How does a binder grip a protein rich in arginine and lysine, at a site that also presents acidic groups, aromatic rings and exposed backbone? Each polar group it buries gives up water and needs a new partner. Here the target is the ribonuclease P protein component from Alphaproteobacteria, and the binder is a nanobody. All structures and outcomes below are predictions from a structural model, plausible but untested by experiment.

Target: MRRRRIDTLKRRAEFLATRNGARWATPFFALEAIKRGPEATEGARFGFTVSKKVGGAVERNRIKRRLKEAVAQVQASAARAGFDYVLIARRPALDATFDALVAELAKAIGRVNTQKPGRQNRKPAAKGKAP

Starting nanobody: QLQLVESGGGLVQAGGSLRLSCTASGSVDYMGWFRQGPGKEREFVAYIVWSDGTTYYADSVKGRFTISRDNAKNTLYLQMNSLKSEDTAVYYCAAIENVYSGDYVWGKGTRVTVSS

Numbering is sequential along each chain, not by an antibody scheme. Each mutant is made from, and compared with, the parent sequence, meaning the best design so far.

## Position 105

Does changing Val105 to Ala affect binding?

Prediction: It doesn't appear to, and the parent sequence stays. Neither side chain keeps steady contact with the target, which may explain the tolerance, although binder Trp106 loses its packing against target Ala130.

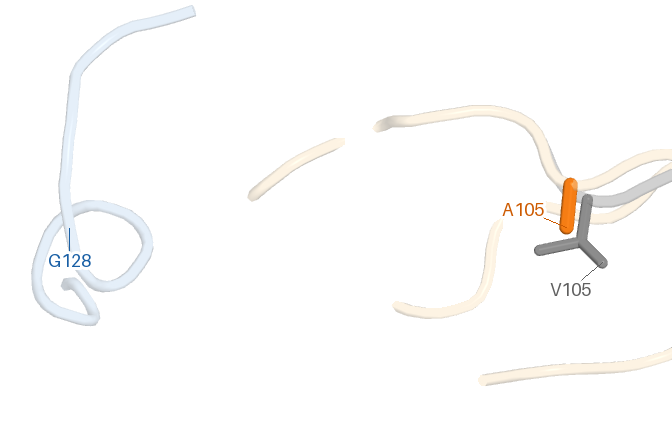
Val105 to Ala near target Gly128, with the old side chain gray, the new one orange and the target's residues blue. Throughout, dashed lines are the polar contacts of just the one model drawn; the text goes by what most predictions agree on, which may be fewer bonds.

## Position 96

How does the Ile96 to Trp mutant compare with the parent sequence?

Prediction: It is expected to bind far more weakly, so Ile stays. Ile96 rests against target Pro27, whereas the mutant cannot be placed reliably. The indole may be too bulky for this spot.

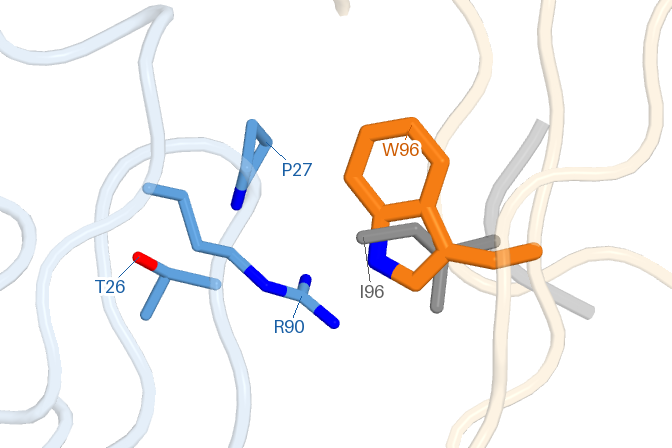
Ile96 to Trp, laid onto the parent's pose, with target Thr26, Pro27 and Arg90.

## Position 97

How would binding shift on changing Glu97 to Ser?

Prediction: It would probably strengthen, and Ser97 is carried forward. Neither residue holds the target steadily, and some packing is lost elsewhere, so the contacts do not explain the gain.

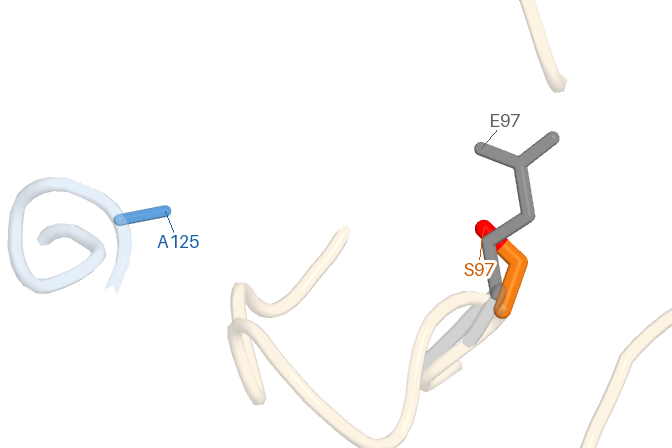
Glu97 to Ser, with target Ala125.

## Position 30

True or false: does Tyr30 to Leu strengthen binding?

Prediction: False; modelled binding gets much weaker, and Tyr stays. Both residues lie against target Thr26 and Pro27, but only Tyr hydrogen-bonds to target Trp24 and Glu104. The salt bridge from binder Asp52 to target Lys107 also disappears. Hydrophobic contact alone seems insufficient here.

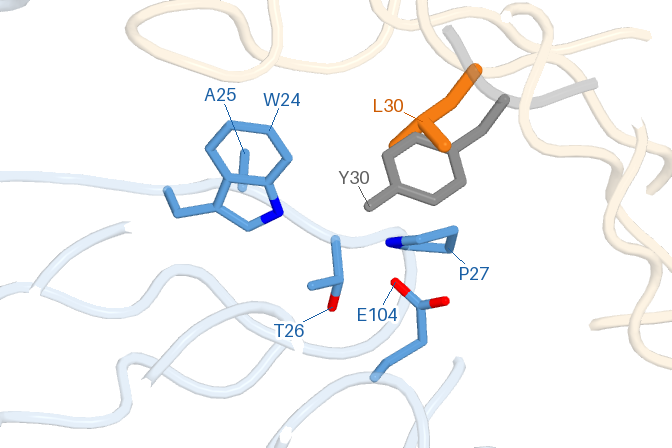
Tyr30 to Leu, with target Trp24 through Pro27 and Glu104.

## Positions 99, 101 and 104

If the parent sequence acquires Val99 to Pro, Ser101 to Tyr and Tyr104 to Pro, which way does binding move?

Prediction: Sharply downward, most likely, so none is kept. Pro99 preserves valine's contacts with target Trp24 and Ala25, and Tyr101 gains packing along target Arg122 to Pro124. Pro104, however, gives up tyrosine's hydrogen bond to the target's Pro27 backbone and its contact with target Arg90. That loss is a plausible cause, though it is not isolated.

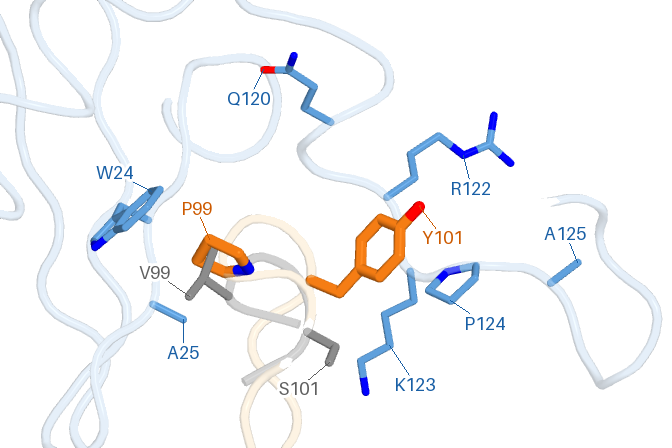
Ser101 to Tyr and Val99 to Pro, with target Trp24, Ala25 and Arg122 through Ala125.

## Positions 52, 100 and 102

After Asp52 to Ala, Tyr100 to Gln and Gly102 to Tyr, does binding go down?

Prediction: No, computed binding stays about level, and the parent sequence stands. Ala52 loses the salt bridge to target Lys107, and Gln100 lets go of target Arg23. Tyr102 keeps the backbone hydrogen bond to target Arg90 while adding packing against target Arg23, Arg122 and Pro124. The binder shifts, and gains may offset losses.

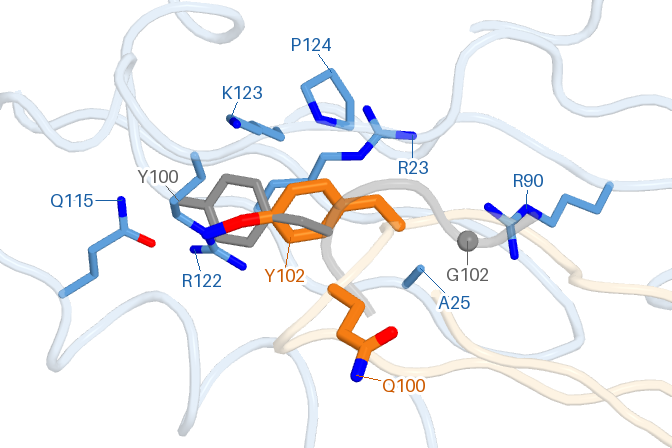
Gly102 to Tyr and Tyr100 to Gln, with target Arg23, Arg90 and Arg122 through Pro124.

## Position 54

Does changing Thr54 to Tyr affect binding?

Prediction: It seems to: predicted binding weakens greatly, so Thr stays. Thr54 hydrogen-bonds to target Lys107, while the mutant finds no dependable binding arrangement. Tyrosine also has a hydroxyl, but its ring probably carries that group too far out to substitute.

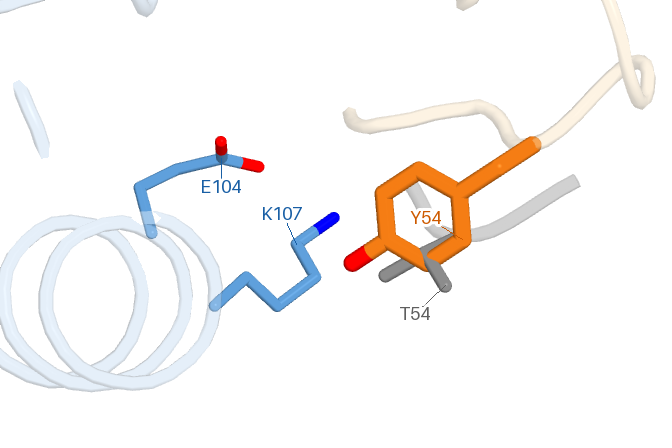
Thr54 to Tyr, with target Glu104 and Lys107.

## Positions 28, 49 and 103

How does a mutant with Val28 to Thr, Val49 to Thr and Asp103 to Gly compare with the parent sequence?

Prediction: It is expected to bind more tightly, and all three changes are carried forward. Thr49, similar to valine in shape, turns a glancing contact with target Glu104 into a hydrogen bond. Binder position 28 has no lasting contact either way, and Gly103 only brushes target Arg90, as Asp did.

The binder also repositions: its Asp29 and Tyr30 gain packing against target Trp24, while its Phe44 loses contacts. The new hydrogen bond may help, but no single change can take the credit.

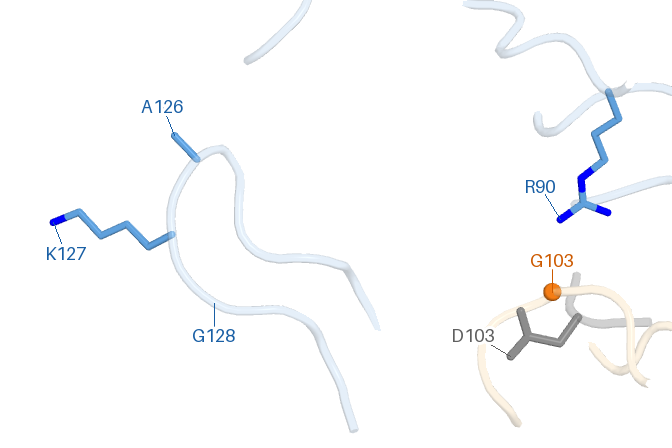
Asp103 to Gly, with target Arg90 and Ala126 through Gly128.

## Positions 99, 101 and 104 again

How would binding shift with Val99 to Pro, Ser101 to Asp and Tyr104 to Asp?

Prediction: It would likely weaken greatly, and the parent sequence stands. Asp104 forms a salt bridge with target Arg90 but forfeits tyrosine's hold on target Pro27 and Pro92. Pro99 engages target Trp24 and Ala25 as binder Asn98 loses them, and Asp101 has no steady partner. The new contacts apparently cannot repay the losses, though the blame cannot be apportioned.

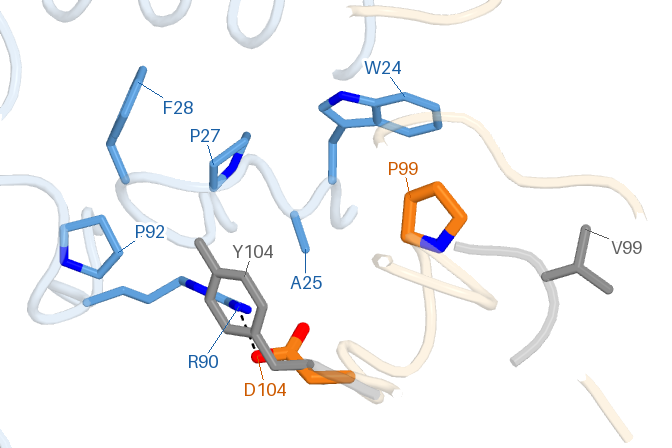
Tyr104 to Asp and Val99 to Pro, with target Trp24, Ala25, Pro27, Arg90 and Pro92.

## Position 103

True or false: does Gly103 to Asn strengthen binding?

Prediction: False; modelled binding gets weaker, so Gly stays. Both residues merely graze target Arg90, but the binder's contacts around target Trp24 and Ala25 rearrange. Glycine may therefore matter through the loop shape it permits.

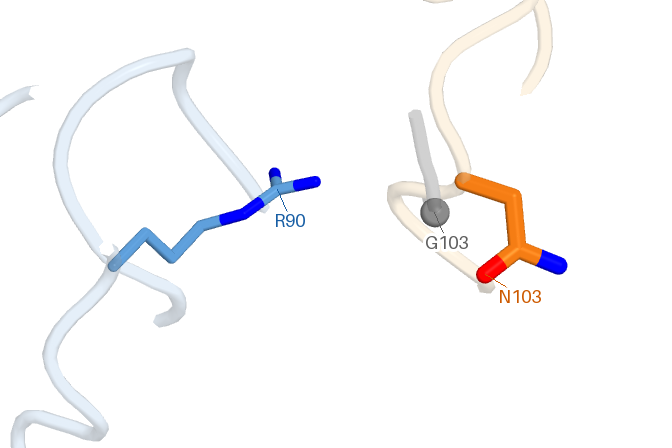
Gly103 to Asn, with target Arg90.

## Position 96 again

If the parent sequence acquires Ile96 to Phe, which way does binding move?

Prediction: Steeply downward, most likely, so Ile stays. Phe retains packing against target Thr26 and Pro27 but exchanges target Ala25 for Arg90. Together with the Trp mutant, this suggests that a compact, branched side chain fits better than an aromatic ring.

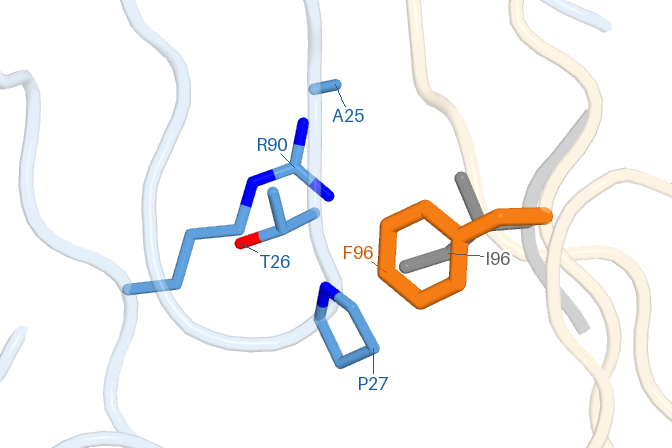
Ile96 to Phe, with target Ala25 through Pro27 and Arg90.

## Position 98

After Asn98 to Asp, does binding go down?

Prediction: Yes, computed binding drops sharply, and Asn stays. Asn98 lies against target Trp24 and Ala25 and hydrogen-bonds to the latter's backbone; the mutant has no convincing placement. Asp is nearly the same size, so the likely trouble is its charge or the loss of the amide's hydrogen-bond donor.

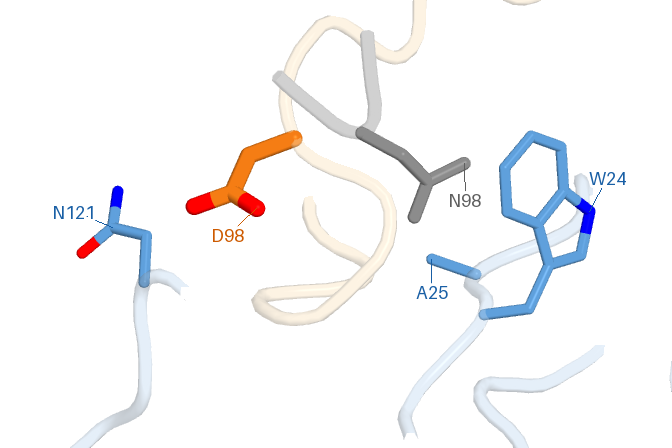
Asn98 to Asp, laid onto the parent's pose, with target Trp24, Ala25 and Asn121.

## Positions 98, 103 and 104

Do Asn98 to Gly, Gly103 to Gln and Tyr104 to Pro together affect binding?

Prediction: They seem to: predicted binding weakens, and none is kept. Gly98 makes a backbone hydrogen bond with target Ala25 but lacks asparagine's packing. Neither Gln103 nor Pro104 holds the target, so tyrosine's contacts with target Pro27 and Pro92 vanish. Any of the three changes could contribute.

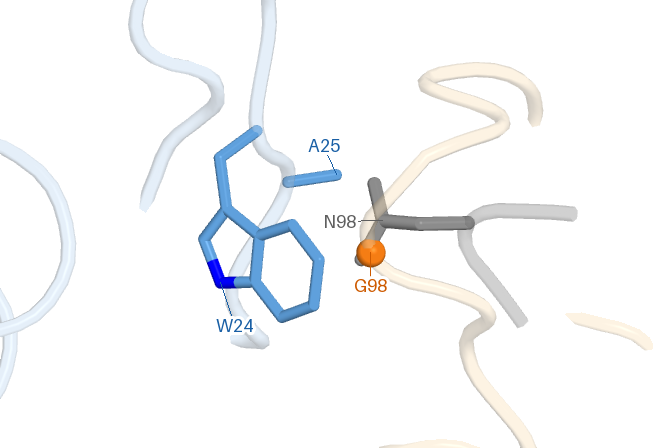
Asn98 to Gly, with target Trp24 and Ala25.

## Positions 29, 98 and 104

How does a mutant with Asp29 to Leu, Asn98 to Ile and Tyr104 to Asp compare with the parent sequence?

Prediction: It is expected to bind far more weakly and is set aside. The original residues together cover target Trp24, Ala25, Pro27 and Pro92. Removing side chains that hydrogen-bond to the target's backbone may be costly, but the mutant's placement is too uncertain to tell.

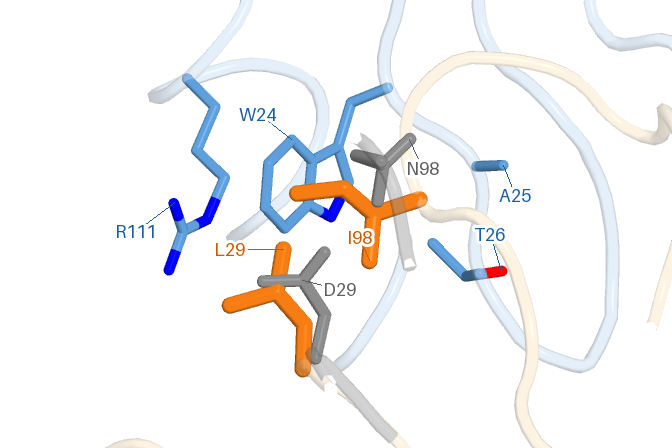
Asn98 to Ile and Asp29 to Leu, laid onto the parent's pose, with target Trp24 through Thr26 and Arg111.

## Position 101

How would binding shift with Ser101 to Asp alone?

Prediction: It would probably strengthen, and Asp101 is kept. Ser only skims target Arg23. Asp101 hydrogen-bonds through its backbone to target Arg23 and Lys123 and settles against target Arg122 to Pro124. Binder Gln1, Leu2 and Arg42 also gain hydrogen bonds to the target's tail.

Negative charge plausibly suits these basic neighbors, although no salt bridge appears. The earlier triple mutant containing Asp101 therefore probably suffers from its accompanying changes.

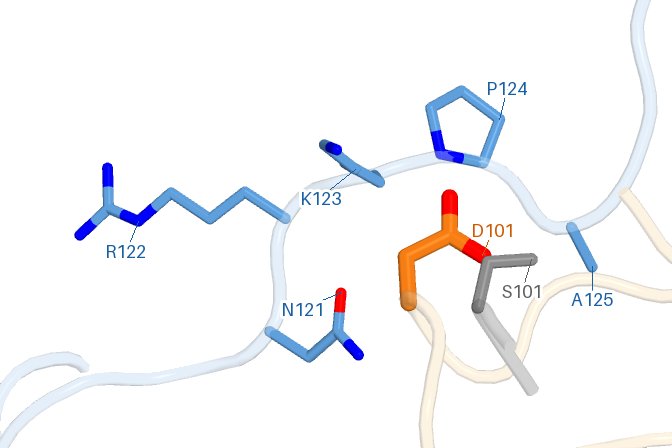
Ser101 to Asp, with target Asn121 through Ala125.

## The resulting design

The best design overall combines Val28 to Thr, Val49 to Thr, Glu97 to Ser, Ser101 to Asp and Asp103 to Gly. It is predicted to bind far better than the starting nanobody, with a confidently modelled interface.

Final nanobody: QLQLVESGGGLVQAGGSLRLSCTASGSTDYMGWFRQGPGKEREFVAYITWSDGTTYYADSVKGRFTISRDNAKNTLYLQMNSLKSEDTAVYYCAAISNVYDGGYVWGKGTRVTVSS

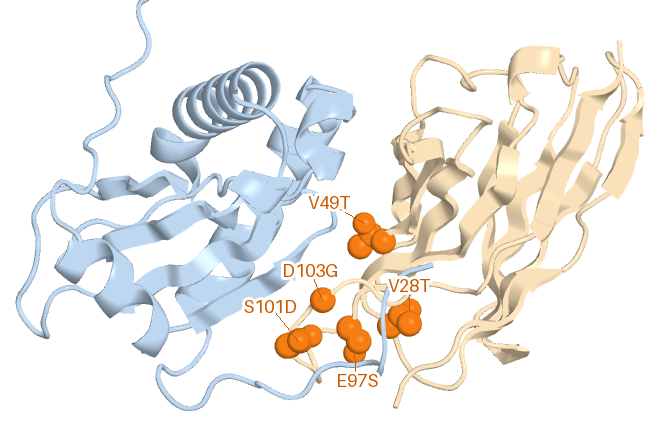
The final complex, with the target pale blue, the binder pale orange and side chains that differ from the start as orange spheres.

## What this target wants

The predictions favor a close fit to target Trp24 through Pro27, supplied by a branched Ile at binder position 96, a neutral amide at 98, and tyrosines at 30 and 104 that both pack and hydrogen-bond.

Toward target Glu104 and Lys107, they favor hydroxyl groups on binder Tyr30, Tyr47 and Thr49, with a small Thr retained at 54. Binder Asp52 adds a salt bridge, though one combined mutant loses it without net cost. Near the target's basic tail they favor Asp at binder position 101, with Ser97 and Gly103 in the same loop.

The predictions argue against aromatic bulk at binder positions 54 and 96, Leu at 30, Asp at 98 and Asn at 103. Replacing Tyr104 also looks risky, although that evidence comes only from combined changes.